Designing a minibinder against nucleoside diphosphate kinase

Target, a eukaryotic nucleoside diphosphate kinase: TDSSSDVHRLPGTDPVHWVIIGWTGVNERTFVAVKPDGVQRRLVGDIVRRFEKKGFKLVGMKLVQASEDLLKDHYRDLRTKPFFDGLVRYMGSGPVVAMVWQGLDVVKTSRRMLGETNPADSLPGTVRGDYCVEVGRNVIHGSDSVESAQREISLWFRNEEIQCWEDPASPWIYA

Starting binder, 76 residues: GELFSDYSPRLQDDILDAAVEAVNQKKRVEALAGTPAMRSPAARKRAKIVMKEYEQMKAFMEEMERKRKEAEAKKQ

The two are predicted to dock like this:
Amino acid sequence: TDSSSDVHRLPGTDPVHWVIIGWTGVNERTFVAVKPDGVQRRLVGDIVRRFEKKGFKLVGMKLVQASEDLLKDHYRDLRTKPFFDGLVRYMGSGPVVAMVWQGLDVVKTSRRMLGETNPADSLPGTVRGDYCVEVGRNVIHGSDSVESAQREISLWFRNEEIQCWEDPASPWIYA
Amino acid sequence: GELFSDYSPRLQDDILDAAVEAVNQKKRVEALAGTPAMRSPAARKRAKIVMKEYEQMKAFMEEMERKRKEAEAKKQ
């Protein structure tokens, strides 16, 4: 709705609040991973298309065989549980597609786009509702908070693997 | 002690993924029982690990169900 010279001028905010607000909103990022079952089912393209059609900006993507050390850090909240080793083994059982998506409210919105943990409870139009039948074959991981998104992104991606690019669609997605 | 529902949505996903994997690995070990693939000491050691992990996951899920039922009973 404005020229690039005016984009950061917000009425009613002082400079400290401007800096804080300027690092959220449309600059919010989330981590999304297509799990080994989703890769084996060849769902990567369909999943990427859903995020692009929603208007989110892809800023990182790689096909990776996750190391044991990476997965132990990723799942560290569960490290004291007796099933921890099995979980690490499962996510290391094949390559995953790790992704970083950017956009307004992308963490909350991506969780809604994934559907419910149980695919039977997932609405049609969500990833799990459209592609999944059973619990445990839910094809996709997504961060559940901004805090966890930041941690997962920094764990899975080096800074140079995140791309800063101008999305020409932005003026048509955001007012 | 907390209920399964107290885990965040991400952790609930992770726990359920682990549960299904434990069942699938148990089924794979059972399908190979008595075959030549299970004759080596390494294969038998791997199978013991799989069965231990299955029993641990089963116990965890049974405990979560027990806690859920206790929570329901206390509401009356």
């Amino acid at each position: 709705t404005d020229s690039s010279s005016d984009v950061h001028r917000l009425p009613g905010t002082d400079p400290v609040h401007w800096v804080i607000i300027g690092w959220t909103g449309v600059n919010e990022r989330t981590f999304v991973a297509v799990k080994p079952d989703g890769v084996q089912r060849r769902l990567v393209g369909d999943i990427v298309r859903r995020f692009e059609k929603k208007g989110f900006k892809l800023v990182g993507m790689k096909l990776v065989q996750a190391s044991e050390d990476l997965l132990k850090d990723h799942y560290r909240d569960l490290r004291t549980k007796p099933f921890f080793d099995g979980l690490v083994r499962y996510m290391g059982s094949g390559p995953v597609v790790a992704m970083v998506w950017q956009g307004l409210d992308v963490v909350k919105t991506s969780r809604r786009m994934l559907g419910e943990t149980n695919p039977a409870d997932s609405l049609p139009g969500t990833v799990r509702g459209d592609y999944c039948v059973e619990v445990g074959r839910n094809v996709i991981h997504g961060s559940d908070s901004v805090e966890s998104a930041q941690r997962e992104i920094s764990l899975w991606f080096r800074n140079e693997e995140i791309q800063c690019w101008e999305d020409p669609a932005s003026p048509w997605i955001y007012a | 002690g907390e209920l399964f529902s107290d885990y965040s949505p991400r952790l609930q996903d992770d726990i359920l993924d682990a549960a299904v994997e434990a069942v699938n690995q148990k089924k794979r070990v059972e399908a190979l029982a008595g075959t030549p693939a299970m004759r080596s000491p390494a294969a038998r050691k791997r199978a013991k690990i799989v069965m231990k992990e299955y029993e641990q996951m089963k116990a965890f899920m049974e405990e979560m169900e027990r806690k859920r039922k206790e929570a329901e009973a206390k509401k009356q």

The target site has a charged region, including Lys35, Arg111, Arg128, Asp144 and Glu152, and a more hydrophobic surface formed by Leu78, Pro82, Phe83, Leu87 and Tyr90, bordered by Asp85 and Arg89. The binder's first helix spans both regions, while its second lies along the stretch from target Pro82 to Arg89.

Every structure and binding effect described here is a computational prediction rather than a measurement. Each variant is made from the best design so far, called the incumbent, and compared with it.

1. True or false: the D13E variant is predicted to outperform the incumbent in binding the target. Result: False, the two are roughly tied. In the binder's first helix, Asp13 forms salt bridges with target Arg111 and Arg128 and a hydrogen bond with Thr117. Glutamate keeps the charge and these interactions, which probably explains the tie, although binder Arg10 loses its salt bridge to target Asp144. The starting design stays.

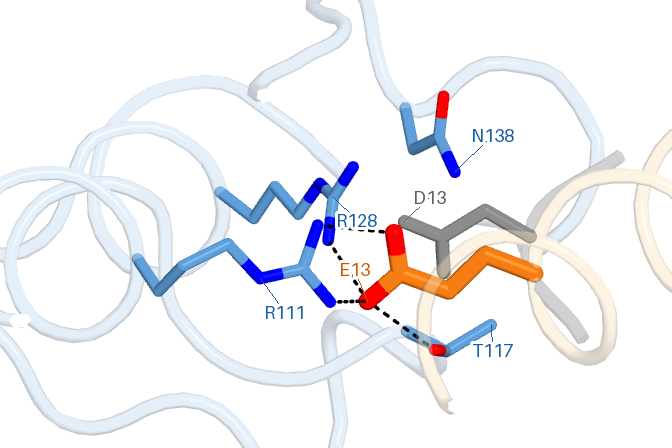
D13E, with the old side chain in gray, the new one in orange, and target Arg111, Thr117, Arg128 and Asn138 in blue. Dashes in these pictures mark polar contacts in a single prediction; the description keeps to bonds found in a majority of the models.

2. Could D17S+E53R give the binder a tighter hold on the target? Result: Yes, a tighter hold is predicted. In the first helix, Ser17 trades aspartate's salt bridge to target Lys35 for hydrogen bonds to Lys35, Asn138 and the Gly136 backbone. In the second, Glu53 pairs with target Arg89 but lies near the like-charged Asp85; Arg53 reverses that arrangement and rests against Gly86 and Arg89. Neither mutation can be credited alone, and both are carried forward.

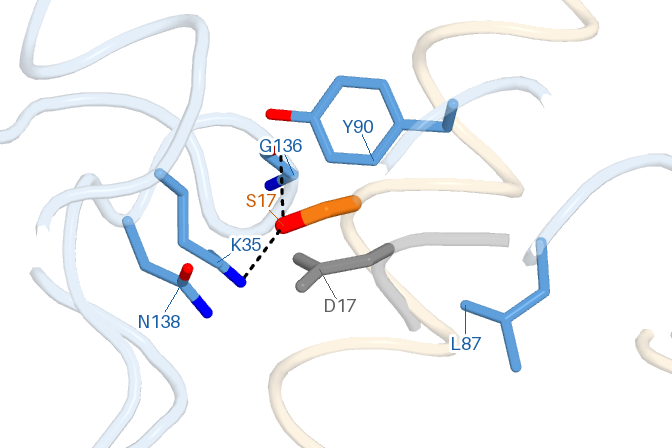
D17S among target Lys35, Leu87, Tyr90, Gly136 and Asn138.

3. Is the S8L+D13I variant worse at binding than the incumbent? Result: Yes, it is predicted to be far worse. In the incumbent, loop residue Ser8 hydrogen-bonds to target Asp144, and binder Asp13 pairs with target Arg111 and Arg128. The variant cannot be placed reliably on the target. Hydrophobic side chains cannot supply these polar bonds, a likely cause, but the blame cannot be divided between the mutations.

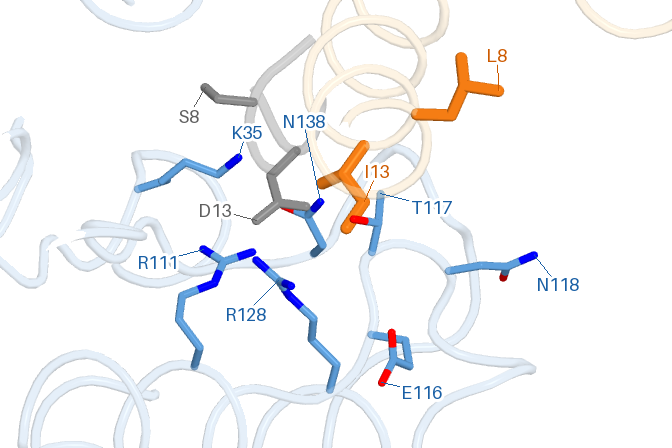
S8L+D13I laid onto the earlier design's pose, near target Lys35, Arg111, Thr117 and Arg128.

4. True or false: E21R is expected to bind the target better than the incumbent. Result: False, it falls far short. Glu21, in the binder's first helix, lies against target Tyr90 and forms a salt bridge with Arg137. No dependable bound structure emerges for the variant, but reversing the charge plausibly turns that attraction into repulsion.

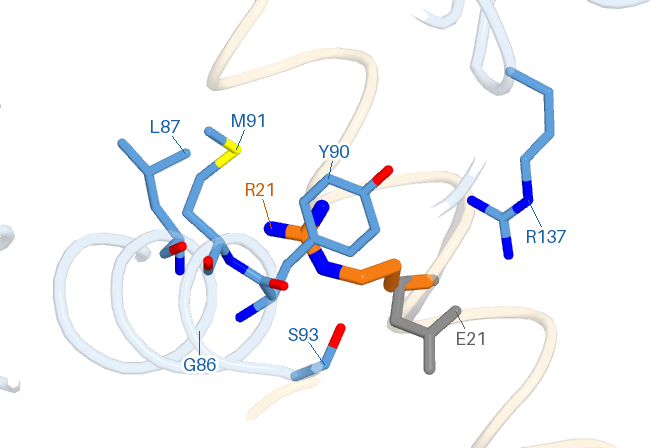
E21R superimposed on the earlier pose, with target Leu87, Tyr90 and Arg137.

5. Could Q56V tighten the binder's grip? Result: No, the predicted grip is much looser. Gln56, in the binder's second helix, rests against target Pro82. Valine is shorter, nonpolar and less favorable in helices, any of which might matter. The variant's position on the target is uncertain, and the original contact does not explain so large a drop.

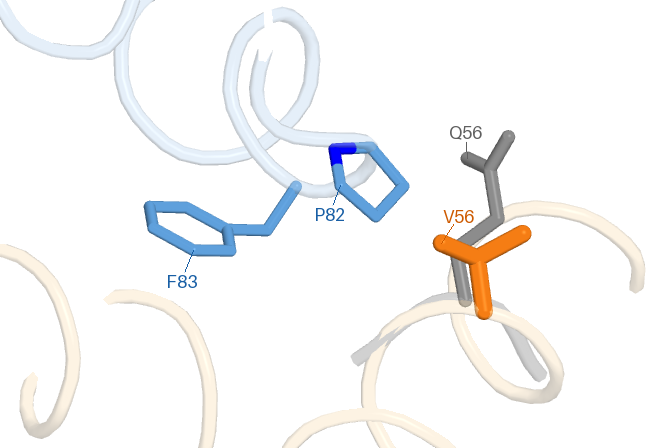
Q56V laid onto the earlier pose, beside target Pro82 and Phe83.

6. Does D14T bind less well than the incumbent? Result: Yes, far less well in the prediction. Asp14, in the binder's first helix, forms a salt bridge with target Lys35 and hydrogen bonds with Tyr75 and His141. The variant yields no trustworthy complex. Threonine has a hydroxyl but no charge, so it probably cannot sustain the network built around the carboxylate.

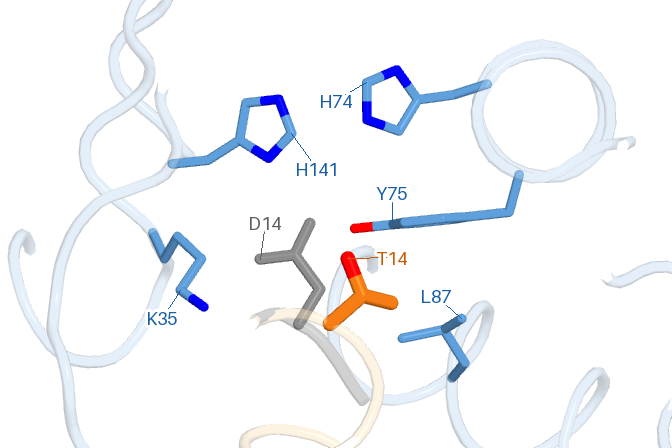
D14T overlaid on the earlier pose, with target Lys35, Tyr75 and His141.

7. True or false: R10K would beat the incumbent in predicted binding. Result: False, it would do far worse. Arg10, in the binder's first helix, forms salt bridges with target Asp144 and Glu152 and touches His141 and Ser148. With lysine, no binding mode is clear. Positive charge alone seems insufficient, perhaps because arginine's broad, flat guanidinium group can engage both acids at once.

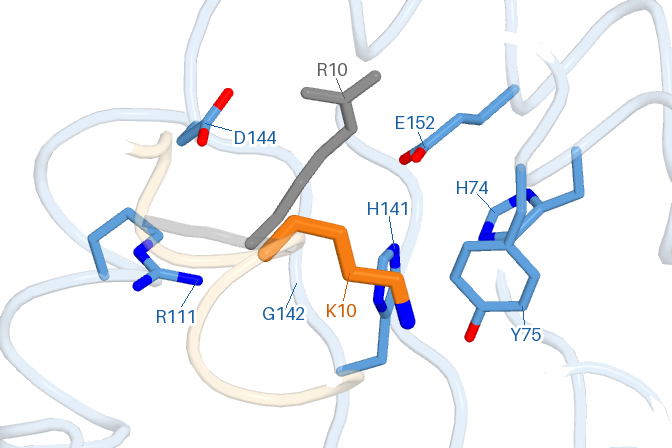
R10K placed on the earlier pose, near target His141, Asp144 and Glu152.

8. Could P9K give the binder a firmer hold? Result: No, the computed hold is far weaker. Pro9 sits at the start of the binder's first helix, against target Asp144. Lysine might seem a good partner for that acid, yet the variant has no reliable placement. Proline's rigid ring may help set the start of the helix and position neighboring Arg10.

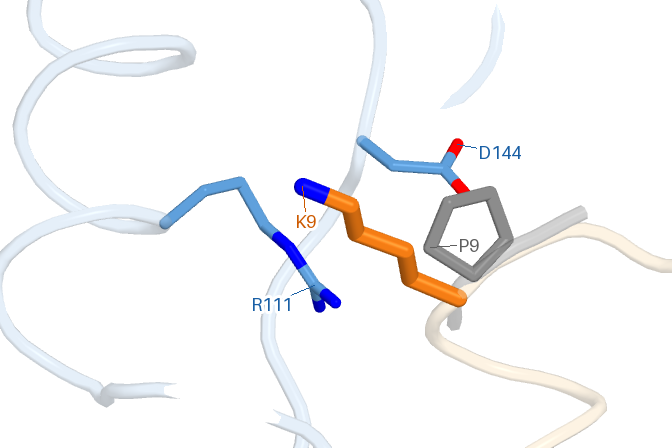
P9K laid onto the earlier pose, with target Arg111 and Asp144.

9. Is Q56N a poorer binder than the incumbent? Result: No, it is predicted to be better. Binder Asn56 keeps glutamine's contact with target Pro82 and adds a hydrogen bond to its backbone, while binder Arg53 settles against target Asp85. The shorter amide appears to put a polar group at a useful distance, something valine cannot offer. Q56N joins D17S+E53R in the incumbent.

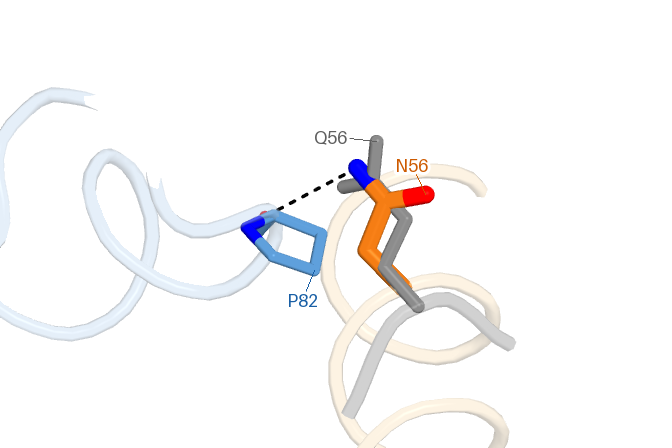
Q56N beside target Pro82.

10. True or false: Q12Y is predicted to bind more strongly than the incumbent. Result: False, it underperforms by a wide margin. Gln12, in the binder's first helix, only grazes target Thr117, and the variant gives no convincing bound arrangement. A bulky ring may be hard to accommodate here, but the contacts leave the loss unexplained.

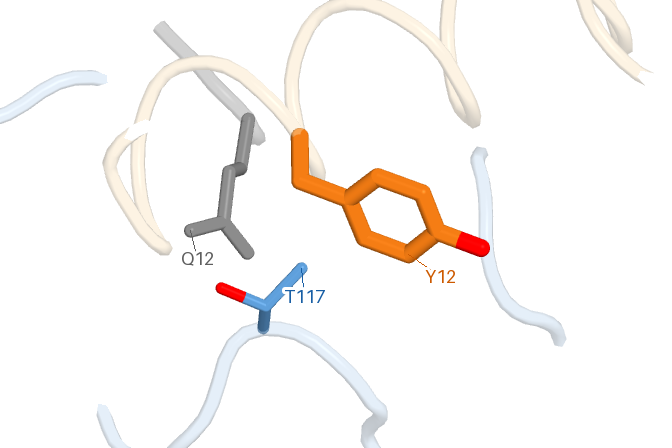
Q12Y superimposed on the earlier pose, next to target Thr117.

11. Could D13E, made in the current incumbent, tighten its hold? Result: No, a looser hold is predicted. Binder Glu13 retains the salt bridges to target Arg111 and Arg128, but its backbone hydrogen bond to Lys35 disappears, as does binder Arg10's contact with target Ser148. The extra length may shift the helix a little. A mutation tolerated in one design can thus be costly in a close relative.

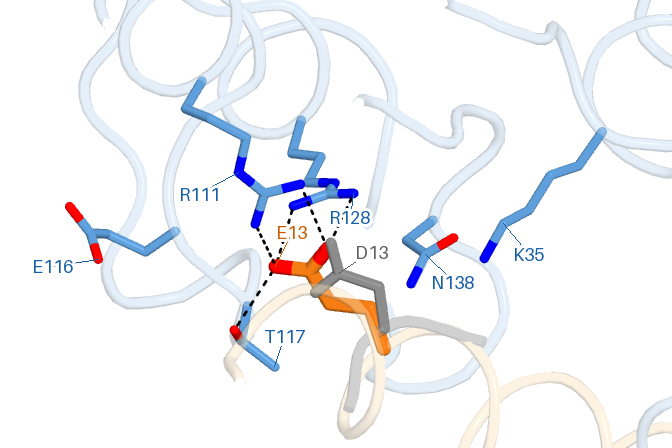
D13E among target Lys35, Arg111, Thr117, Arg128 and Asn138.

12. Is D13W worse at binding than the incumbent? Result: Yes, far worse by computation. Tryptophan cannot reproduce binder Asp13's salt bridges to target Arg111 and Arg128, and it needs much more room. Where this variant would sit is unresolved, so lost charge and crowding are only likely explanations.

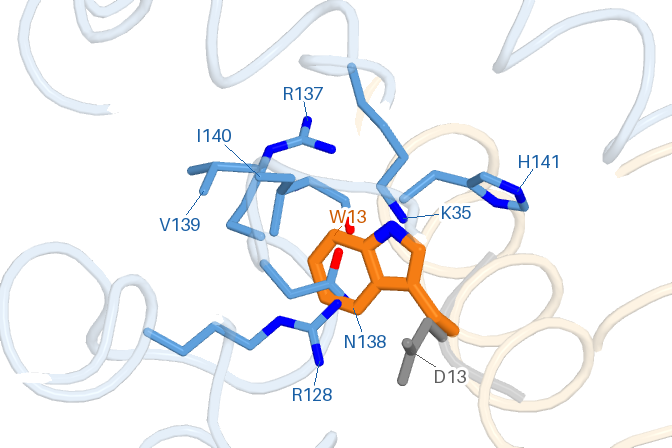
D13W overlaid on the earlier pose, with target Lys35, Arg128, Asn138 and His141.

13. True or false: R53D would outperform the incumbent in modelled binding. Result: True, and by a large margin. Binder Arg53 pairs with target Asp85 but lies close to the positive Arg89. Asp53 pairs with Arg89 instead and still touches Gly86, while binder Ile49 gains contact with that arginine. Replacing repulsion with attraction at Arg89 probably drives the gain. The incumbent now carries D17S+E53D+Q56N relative to the start.

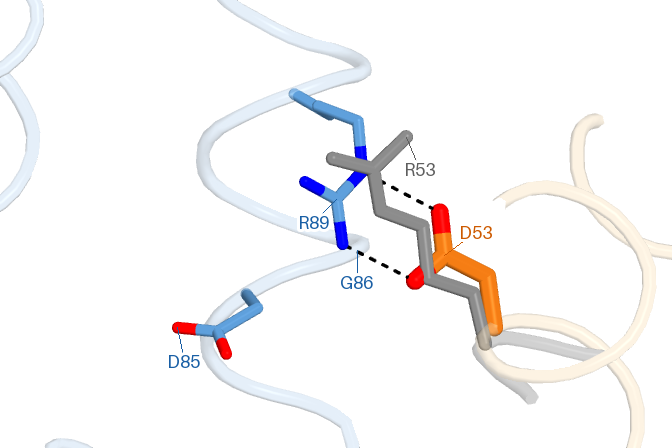
R53D with target Asp85, Gly86 and Arg89.

14. Could P9F+M57Y strengthen the binder's grip? Result: No, the predicted grip is far looser. Binder Phe9 replaces proline's packing against target Asp144 with a backbone hydrogen bond. In the second helix, Tyr57 keeps methionine's contact with target Phe83, reaches Gly86 and hydrogen-bonds to the Leu87 backbone. However, binder Asp53 loses touch with target Gly86, and binder Val20 with target Arg137. Either new ring could be disturbing the fit.

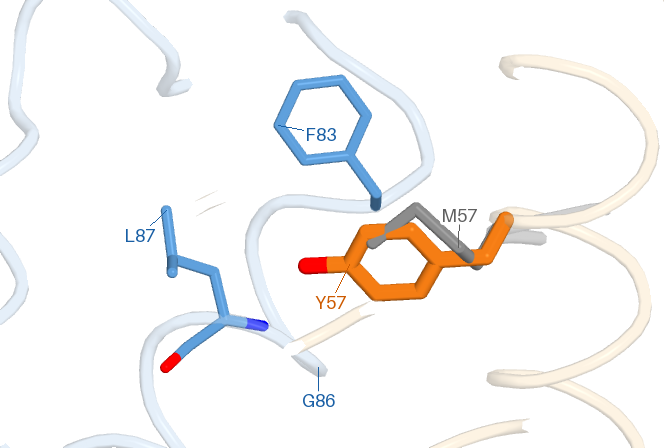
M57Y beside target Phe83, Gly86 and Leu87.

15. Is D53M a weaker binder than the incumbent? Result: Yes, it is expected to be much weaker. Binder Met53 lies against target Asp85 and Arg89 but cannot form aspartate's salt bridge. Other losses include binder Ile49's contact with that arginine and binder Tyr7's hydrogen bond to target Lys81. Nonpolar contact appears to be a poor substitute for the charge pair.

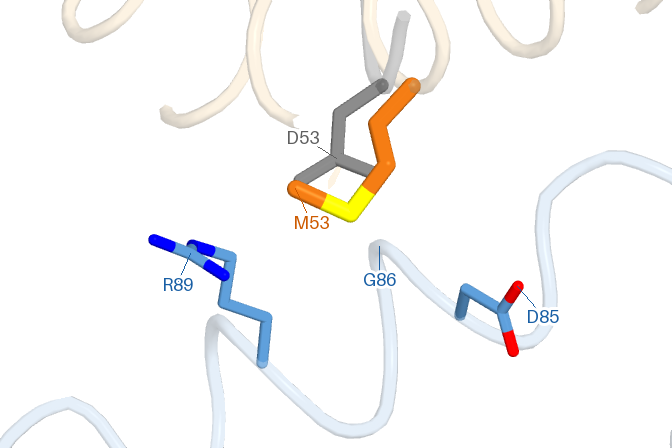
D53M near target Asp85, Gly86 and Arg89.

16. True or false: D53F is predicted to surpass the incumbent in binding. Result: False, it trails far behind. Binder Phe53 meets target Phe83 and Gly86, but the salt bridge to Arg89 is gone again. Together with the methionine variant, this suggests that pairing with Arg89 is worth more here than added hydrophobic surface.

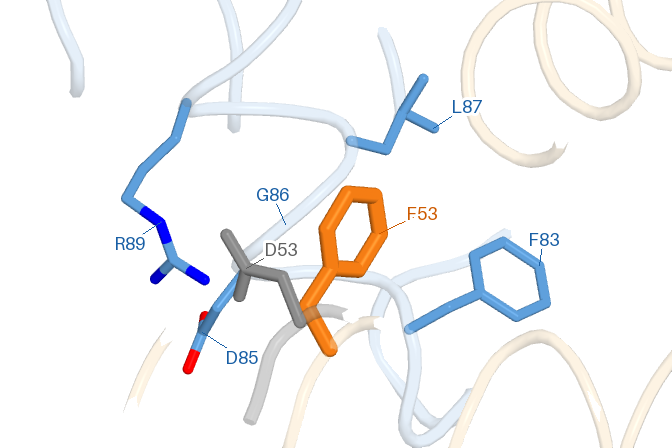
D53F among target Phe83, Asp85, Gly86 and Arg89.

17. Could I15V give the binder a tighter hold? Result: No, the predicted hold stays similar. Ile15, in the binder's first helix, touches target Leu78 and Phe83. The smaller valine reaches only Phe83, while binder Phe60 gains contact with target Pro82. This hydrophobic patch seems able to absorb a small trim. The incumbent keeps Ile15.

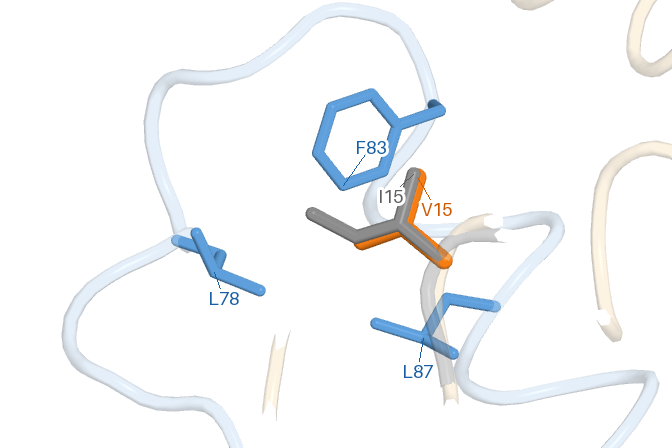
I15V with target Leu78, Phe83 and Leu87.

18. Does S17Q bind worse than the incumbent? Result: Yes, it is modelled as far worse. Binder Gln17 keeps serine's hydrogen bonds to target Lys35 and the Gly136 backbone, loses the one to Asn138, and adds others to Asp37 and Tyr90. Packing is lost between binder Asp14 and target His141, and between binder Val20 and target Arg137. The longer side chain may push its neighbors out of position despite its new bonds.

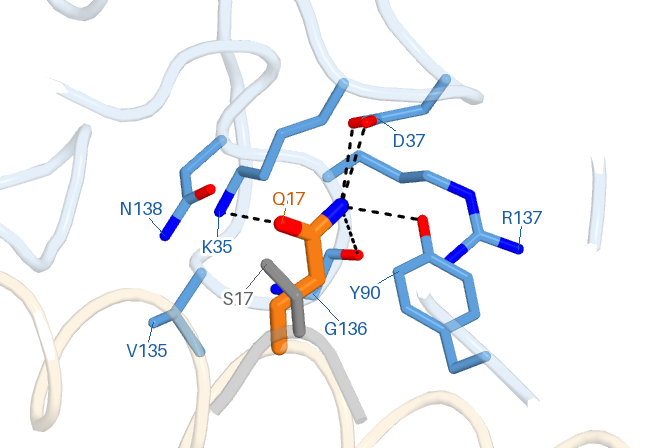
S17Q among target Lys35, Asp37, Tyr90, Gly136 and Asn138.

The best design overall is variant 13, which carries D17S+E53D+Q56N. It is predicted to bind far better than the starting design, with a confidently modelled interface.

Final sequence: GELFSDYSPRLQDDILSAAVEAVNQKKRVEALAGTPAMRSPAARKRAKIVMKDYENMKAFMEEMERKRKEAEAKKQ

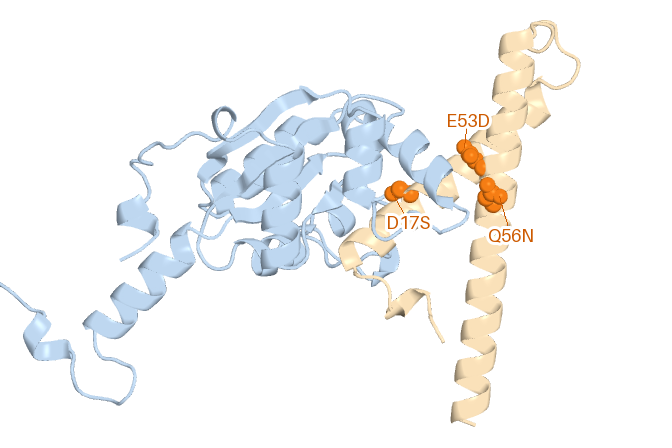
The whole final complex, with the target in pale blue, the binder in pale orange and the side chains changed by D17S+E53D+Q56N as orange spheres.

In the charged region of this target, the predictions favor a first helix with closely matched polar side chains. Binder Arg10 pairs with target Asp144 and Glu152, binder Asp13 with target Arg111 and Arg128, binder Asp14 with target Lys35, and binder Glu21 with target Arg137. Size and shape seem to matter as well as charge: lysine is a poor replacement at position 10, and glutamate at best ties at 13. At 17, the small serine is strongly preferred to glutamine, although its advantage over aspartate is never tested alone.

On the second helix, the predictions favor short polar residues: Asp53 facing target Arg89, and Asn56 reaching the backbone of target Pro82. Binder Ile15, Met57 and Phe60 supply hydrophobic contact around target Phe83, with valine tolerated at 15. The predictions also support keeping binder Pro9 and Gln12. They argue against removing or reversing the paired charges, placing valine at 56, and putting bulkier side chains at the small polar positions, even when these add contacts.